# Fitting a minibinder to rubrerythrin

The patch of rubrerythrin covered by this 67-residue minibinder has three parts: a helix rich in charged side chains, a neighbouring proline-threonine-leucine loop, and a stretch near the C-terminus where methionine and leucine sit among acidic residues. Two binder helices lay across it.

Target sequence: MDLSQALTQAIEHERNIRDHYANASRQTEDPHGKRIFAILAREEQGHLEHLESRLAEWQTTGAVTAAEVPTLLPPPSQLAEAAQKAAAAPRPATPPGSGFPELEFLKEALELERTTSAFYQRMVAGLEPRHRPLFDRFLDIEDGHVTLVQAEIDALVGHGHWFDFMEFSLEL

Starting binder: SILDRDTPASRAVLLELFQTFLYVARDNGVPGEEATRRYHEILATKKEGGIAEGIRLAESKIADILQ

Predicted starting complex, target first:
């Protein structure tokens, strides 16, 4: 796979995920859920801008500059630990599990994130070594996205409330 | 001020400022990478200098975009 094809496919993946989170944010009535989806849409917009800049650079110069890939999320291990801690907190008598329309958005998001992670894994394996660092950081960030989305599903199913990662970030 | 202490109320204020900052940054064309960097500056300021400093910095960054 050449770099132009890799960047074009990466852009399509990131656009699809961004659109999904933006749509989920608009349709979610719960304030915590709406905030989480809006932030994730912003995260994916940043990834999209990064990849589009790299594609434009490649197409005009035949080179691509290494640059930092942004994330609003804490590292995946801290996210997993925080979600487990939040789940262990004393619970209100909240009905578990069913009737949360947000669960469908989260399950779809999980599938998109896993598909994108699989794409980045194949692309890193198939790219020239000098281009691999561009995408290695996306693999790390995708671990955070998968971890967060799974934690939100688990929190809603098990406890009937969201895990708010931005609130957790304030406690660090 | 009541916002000088790190309480659920002052944290809620800072959370609202984060959301406002991200929307204002988007609406005014601040690149996502730069918005993320500024978000982390606010977090670091809150951690090192306290909630009141975090709130002041968030308000300042919003104001800088809007002028």
């Amino acid at each position: 796979m050449d770099l132009s094809q890799a960047l074009t496919q990466a852009i399509e993946h990131e656009r699809n995920i961004r659109d999904h989170y933006a749509n989920a944010s608009r349709q979610t009535e719960d304030p915590h859920g709406k905030r989480i989806f809006a932030i994730l849409a912003r995260e994916e917009q940043g990834h999209l801008e990064h990849l589009e800049s790299r594609l434009a650079e490649w197409q005009t110069t035949g080179a691509v500059t290494a640059a930092e890939v942004p994330t609003l999320l804490p590292p995946p291990s801290q996210l997993a630990e925080a979600a487990q801690k939040a789940a262990a907190a004393p619970r209100p008598a909240t009905p578990p599990g069913s009737g949360f329309p947000e669960l469908e958005f989260l399950k779809e998001a999980l599938e998109l994130e896993r598909t994108t992670s699989a794409f980045y894994q194949r692309m890193v394996a198939g790219l020239e070594p000098r281009h691999r660092p561009l995408f290695d950081r996306f693999l790390d960030i995708e671990d955070g996205h998968v971890t967060l989305v799974q934690a939100e599903i688990d929190a809603l199913v098990g406890h009937g409330h969201w895990f708010d990662f931005m609130e957790f970030s304030l406690e660090l | 001020s009541i916002l000088d202490r790190d309480t659920p109320a002052s944290r809620a204020v800072l959370l609202e400022l984060f959301q406002t900052f991200l929307y204002v940054a988007r609406d005014n064309g601040v690149p996502g990478e730069e918005a993320t960097r500024r978000y982390h500056e606010i977090l670091a300021t809150k951690k090192e200098g306290g909630i009141a400093e975090g709130i002041r910095l968030a308000e300042s960054k919003i104001a800088d975009i809007l002028q």

All structures and outcomes here were computed from predictions of the interface, not measured. Each variant was made from the best design so far and compared with it, and its changes were carried forward only where stated. Every change is to a binder residue.

Variant 1. R11L replaced an arginine on the binder's first helix that grazed target L170 and E171. When it went into the binder, predicted affinity fell sharply. No reliable bound arrangement emerged. A positive charge near the target's acidic end may have mattered more than the light contact suggested.

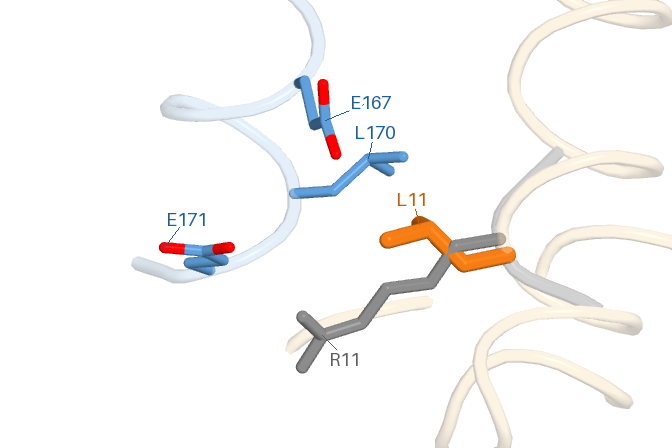
R11L overlaid on the earlier design's pose, with the old side chain gray, the new one orange, and target E167, L170 and E171 blue. Throughout, dashed lines are the polar contacts of just the one model drawn; the discussion ignores those that don't recur across predictions.

Variant 2. Y23I+L43V changed a first-helix tyrosine resting on target A38 and a second-helix leucine against target S169 and L170. Carrying both, the binder was impaired in predicted binding relative to the best design so far. Neither new residue kept a steady contact, probably because these shorter side chains lacked the reach.

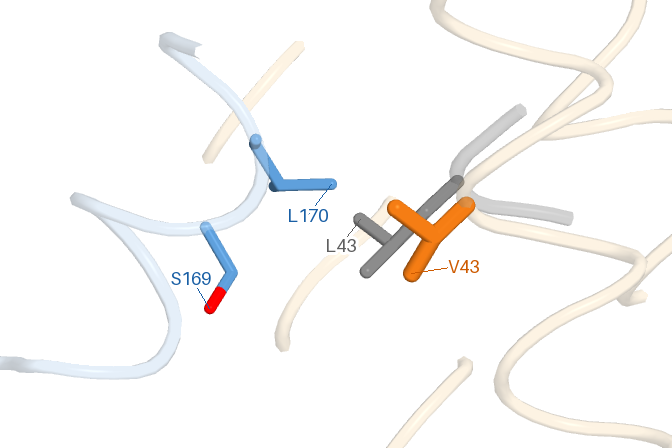
L43V beside target S169 and L170.

Variant 3. R11D reversed the charge of the arginine that brushed target L170 and E171. Set against the best design so far, this variant was predicted to bind far more weakly. Its placement was uncertain. Aspartate and leucine have little in common, which points to the loss of arginine as the shared problem.

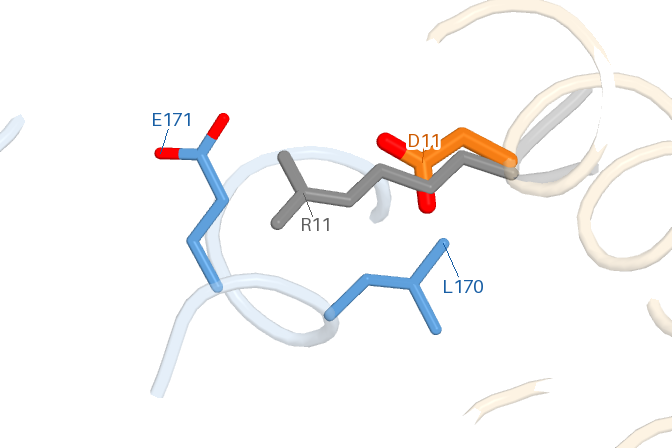
R11D on the earlier pose, near target L170 and E171.

Variant 4. L15F+L43M altered two leucines, L15 nestled against target M166, E167 and L170, and L43 against target S169 and L170. With the pair in place, computed binding fell steeply. The complex could not be modelled with confidence. Phenylalanine may have crowded a site that suited leucine, though the methionine could also have contributed.

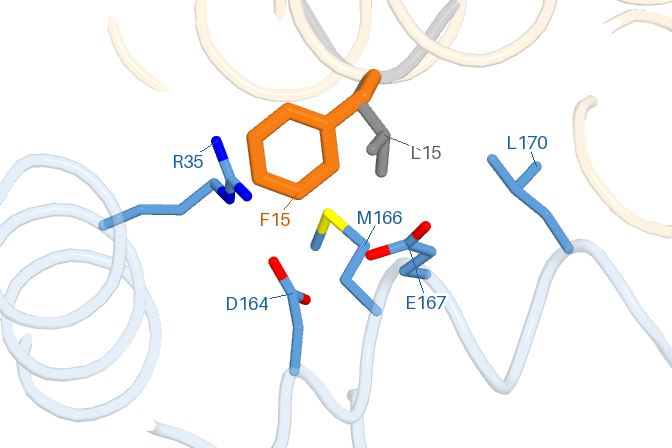
L15F on the earlier pose, among target M166, E167 and L170.

Variant 5. Y23D+E33L replaced the tyrosine on target A38 and a second-helix glutamate that hydrogen-bonded to target H50 and leaned on H50 and P70. The variant was predicted to bind more strongly than the best design so far, and both changes were kept. D23 had no steady partner, while L33 lay against target G46, E49, H50 and P70 and made a backbone hydrogen bond to E49. Glycine leaves room on a helix surface, and leucine plausibly filled that room without putting a negative charge beside E49. Neither change was tested alone, however.

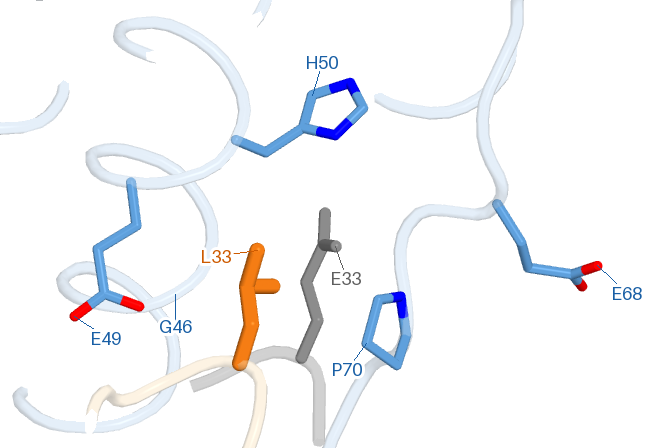
E33L with target G46, E49, H50 and P70.

Variant 6. L14M swapped a first-helix leucine that sat against target L170. Putting it into the binder lowered predicted affinity greatly, leaving no dependable pose. Methionine is also hydrophobic, so leucine's branched, less flexible shape may have been what counted.

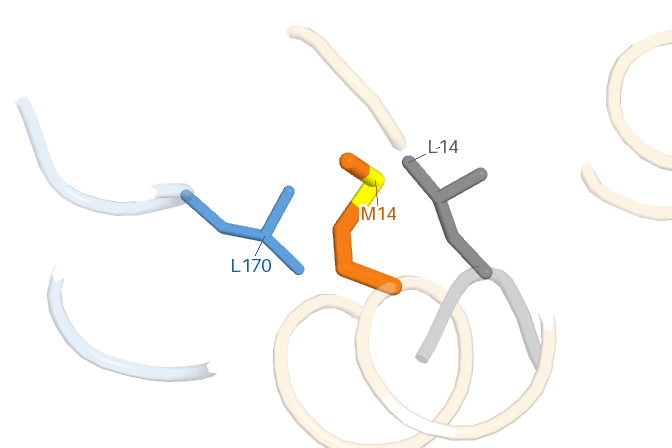
L14M on the earlier pose, next to target L170.

Variant 7. L33F+K47E enlarged the leucine lying on target G46, E49, H50 and P70 and reversed the charge of a second-helix lysine that just reached target L172. Carrying these changes, the binder was severely impaired in modelled binding. With no trustworthy structure, crowding by the ring could not be told apart from an effect of charge.

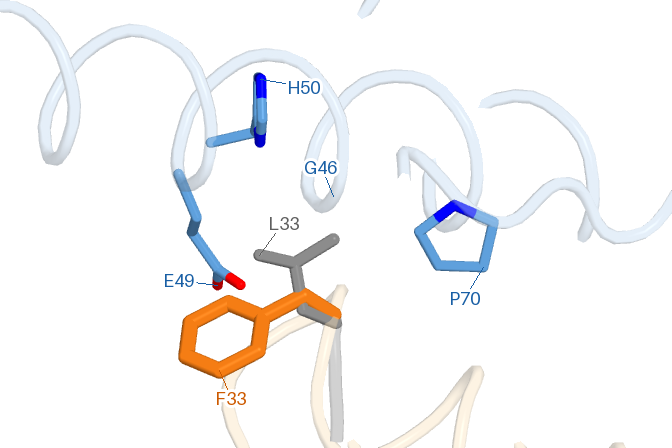
L33F on the earlier pose, with target G46, E49, H50 and P70.

Variant 8. F18E+L33F changed a first-helix phenylalanine covering target M166 and L170, along with the leucine beside target H50 and P70. Versus the best design so far, the variant was expected to bind much more weakly. It had no convincing placement. Burying glutamate against hydrophobic side chains is usually costly, although L33F may have shared the blame.

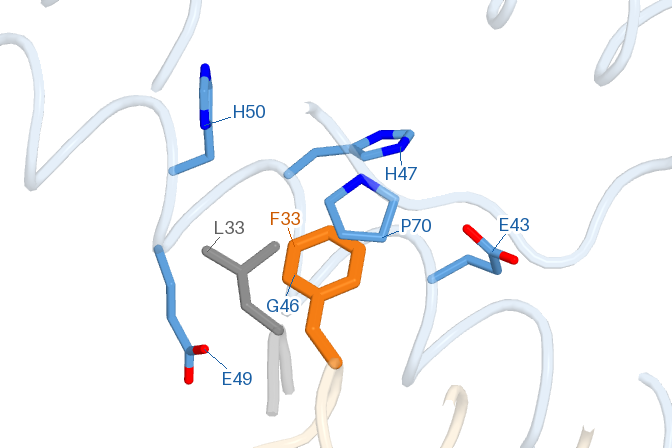
L33F among target G46, H47, E49, H50 and P70.

Variant 9. L14E+L15A replaced adjacent leucines that both touched target L170, with L15 also meeting target M166 and E167. With these in place, predicted binding dropped a long way, and the binder's position became unclear. Charging one side chain and trimming the other probably stripped much of the hydrophobic cover from L170.

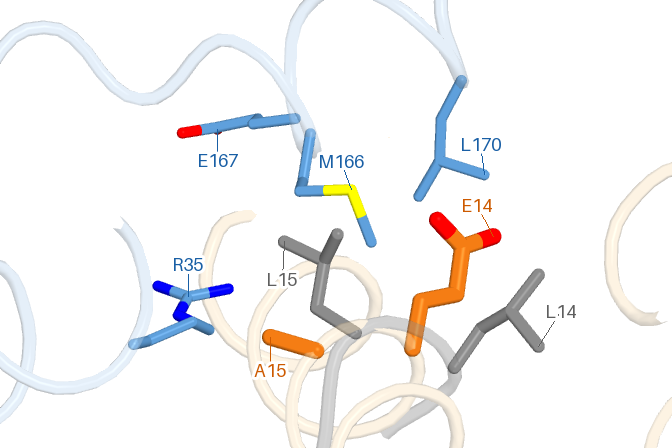
L14E+L15A on the earlier pose, facing target M166, E167 and L170.

Variant 10. R26L+K46E changed a first-helix arginine lying against target R42 and a second-helix lysine hydrogen-bonded to the backbone of target L170. The variant was computed to bind far less strongly than the best design so far. Its contacts could not be trusted. Glutamate cannot donate lysine's hydrogen bond and might be repelled by the target's acidic end, but its effect was not separated from that of R26L.

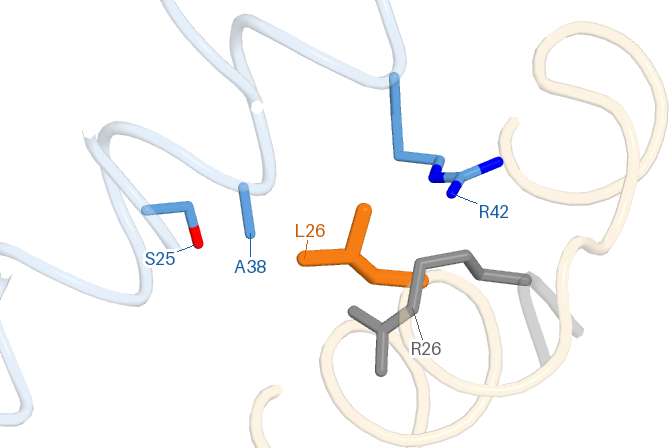
R26L near target S25, A38 and R42.

Variant 11. L33N+Y39K replaced the leucine over target G46, E49, H50 and P70 and a second-helix tyrosine spanning target L72 and M166. When both went in, predicted affinity plunged. No well-defined complex formed in the model, perhaps because two largely nonpolar contacts had been handed to side chains that prefer water.

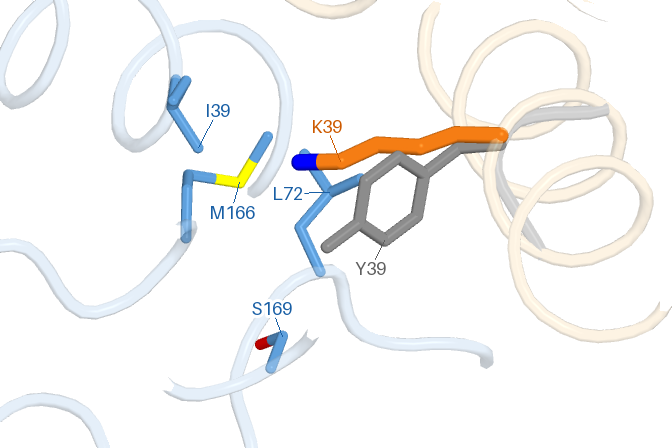
Y39K on the earlier pose, near target I39, L72, M166 and S169.

Variant 12. K47E, now alone, changed the lysine that skimmed target L172. Carrying it, the binder was greatly impaired in predicted binding and had no reliable pose. So faint a contact does not explain the loss, though repulsion from the acidic end of the target might. This change could have accounted for variant 7 by itself.

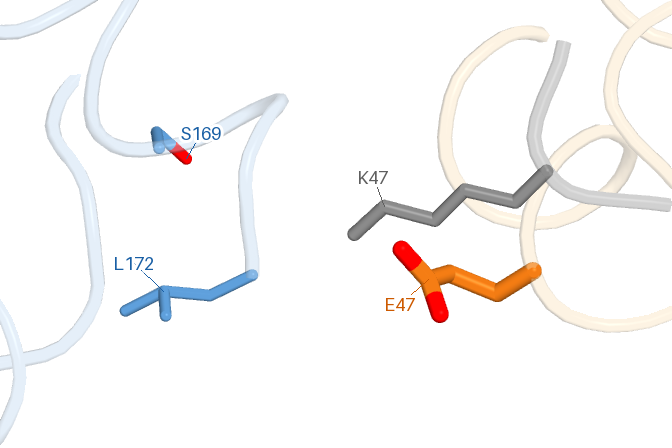
K47E beside target S169 and L172.

Variant 13. G32Q+H40I altered two second-helix residues, a glycine whose backbone hydrogen-bonded to target E49 and a histidine hydrogen-bonded to the backbone of target T71. Compared with the best design so far, the variant was modelled as binding far more weakly. It could not be placed securely. Isoleucine's side chain cannot replace the histidine's bond, and glutamine's added bulk may also have hurt.

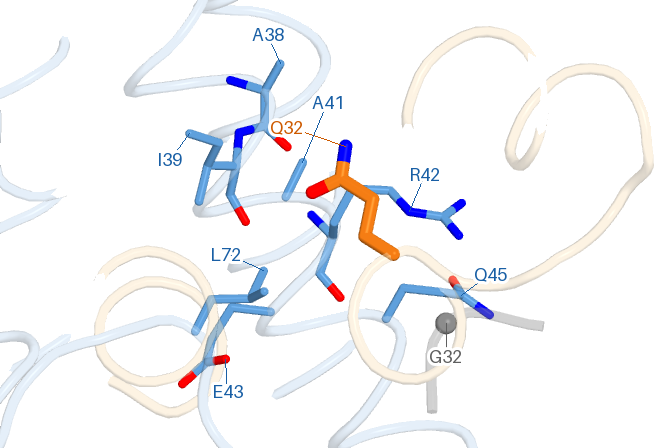
G32Q on the earlier pose, near target R42, E43 and Q45.

Variant 14. L22S+G32H changed a first-helix leucine in light contact with target I39 and R42, plus the glycine bonded to target E49. With both in place, computed binding fell. S22 hydrogen-bonded to R42, while binder H32 kept the E49 bond, touched target R42 and G46, and bonded to the R42 backbone. Binder V30, however, lost its backbone hydrogen bond to R42. The new contacts apparently did not repay the loss of that bond and the leucine.

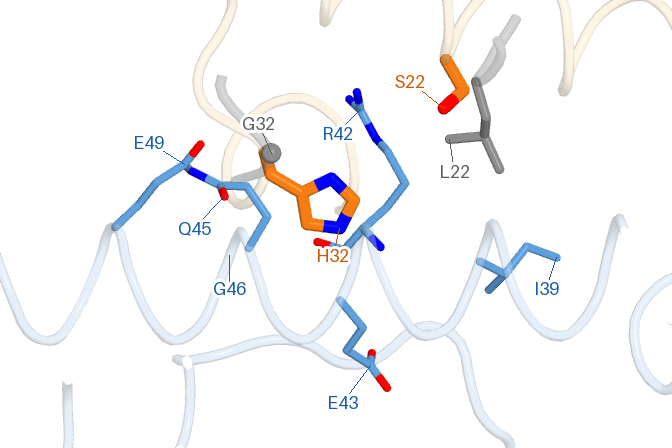
L22S+G32H with target I39, R42, G46 and E49.

Variant 15. L14F+Y39M exchanged the leucine on target L170 and the tyrosine across target L72 and M166. The variant was predicted to bind much less strongly than the best design so far, with no clear bound position. Both replacements were hydrophobic, suggesting that shape mattered at one or both sites.

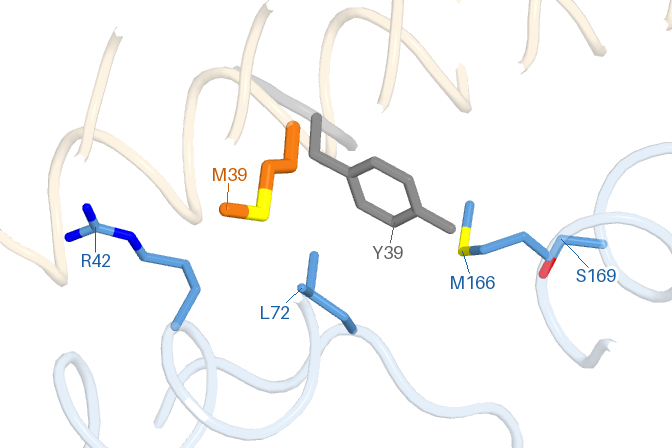
Y39M with target R42, L72, M166 and S169.

Variant 16. G32H+Y39K changed the glycine bonded to target E49 and the tyrosine on target L72 and M166. Putting them into the binder cut predicted affinity drastically and left the pose in doubt. G32H had been compatible with a defined complex in variant 14, so suspicion fell mainly on losing the tyrosine.

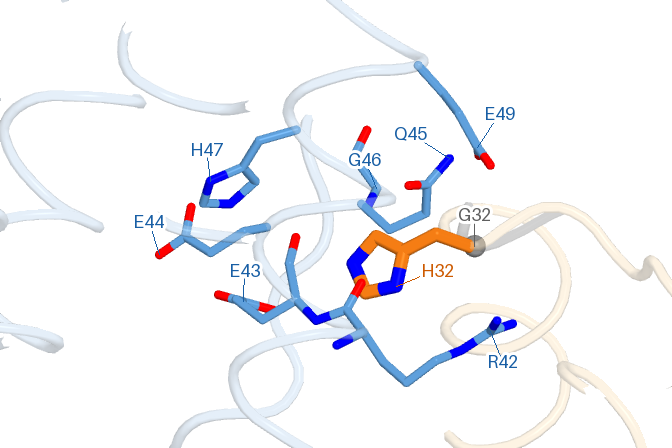
G32H on the earlier pose, along target R42, Q45, G46 and E49.

Variant 17. T36I replaced a second-helix threonine seated on the target loop at P70, T71 and L72. With isoleucine in place, modelled binding fell heavily, and no credible arrangement remained. The change trades a hydroxyl for a larger ethyl group, which the close fit against the loop may not have allowed.

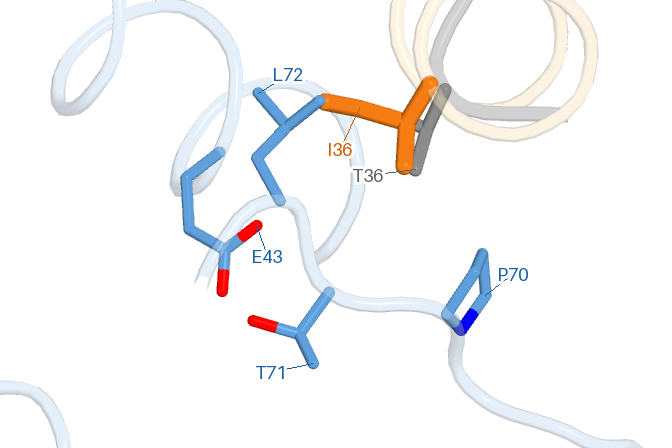
T36I on the earlier pose, against target P70, T71 and L72.

Variant 18. Q19Y changed a first-helix glutamine that rested on target R35. Carrying it, the binder was improved in predicted binding and became the best design so far. Y19 kept the R35 contact and reached target I39, its broad ring probably suiting both isoleucine and the nonpolar stem of arginine. Elsewhere, binder E16 gained a salt bridge to target R35 and binder L22 met target L72, while binder R11 lost a salt bridge to target E171.

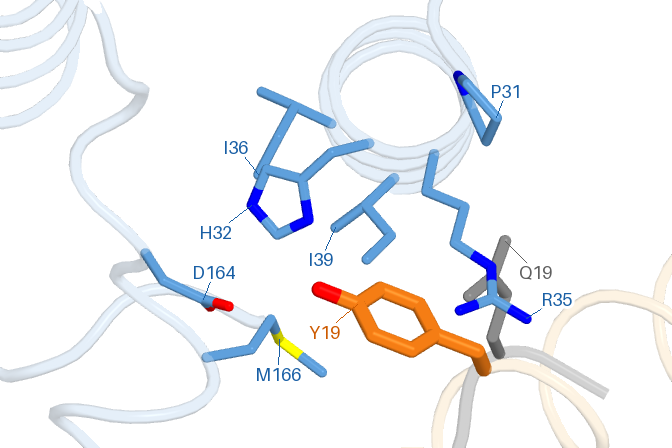
Q19Y among target H32, R35, I39 and M166.

Variant 19. R26E+G32S changed an arginine that by now only grazed target R42, and the glycine bonded to target E49. Against the best design so far, the variant was predicted to bind more tightly, and both changes were kept. E26 formed a salt bridge with R42, replacing like charges with opposite ones. S32 retained the backbone bond to E49 and added contact with target Q45. Either or both could have produced the gain.

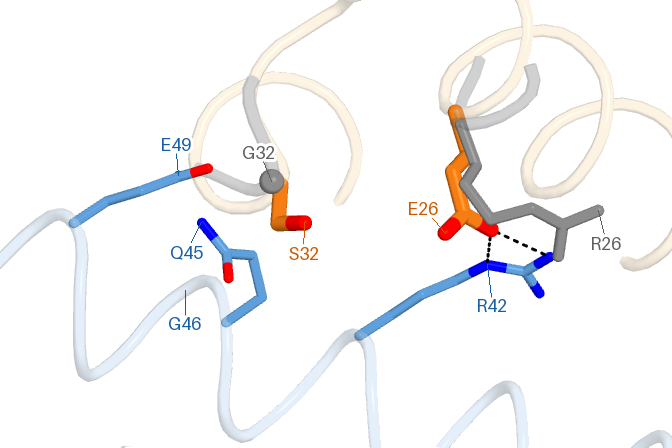
R26E+G32S with target R42, Q45, G46 and E49.

Variant 19 was the best design overall. It carried Q19Y+Y23D+R26E+G32S+E33L, had a confidently modelled interface, and was predicted to bind far better than the start.

Final binder: SILDRDTPASRAVLLELFYTFLDVAEDNGVPSLEATRRYHEILATKKEGGIAEGIRLAESKIADILQ

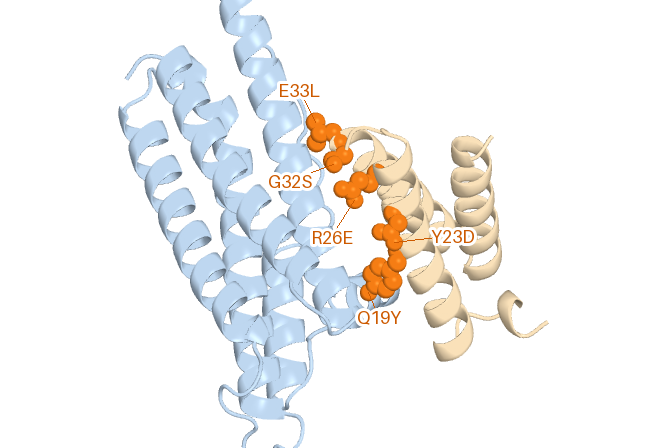
The final complex, with the target pale blue, the binder pale orange, and side chains that differ from the start as orange spheres.

At the target's C-terminal stretch, the predictions favored closely fitted hydrophobic side chains: binder L14, L15 and F18 around target M166 and L170, with binder Y39 linking M166 to target L72. Along the target loop, they favored keeping the small T36 and the backbone-bonding H40 of the binder. Of these, only L14 and T36 were changed alone, so the case for the others is less direct.

Along the target's charged helix, the favored binder had tyrosine at 19 against target R35 and I39, a small residue at 32, and leucine at 33 between target G46, H50 and P70. Charge preference depended on location. Binder E16, D23 and E26 ended up paired with target R35 or R42, whereas binder R11, K46 and K47 were best left positive near the target's acidic end. The predictions argued against adding negative charge at that end, putting polar side chains into the hydrophobic contacts, or assuming that modest swaps such as L14M and T36I are harmless.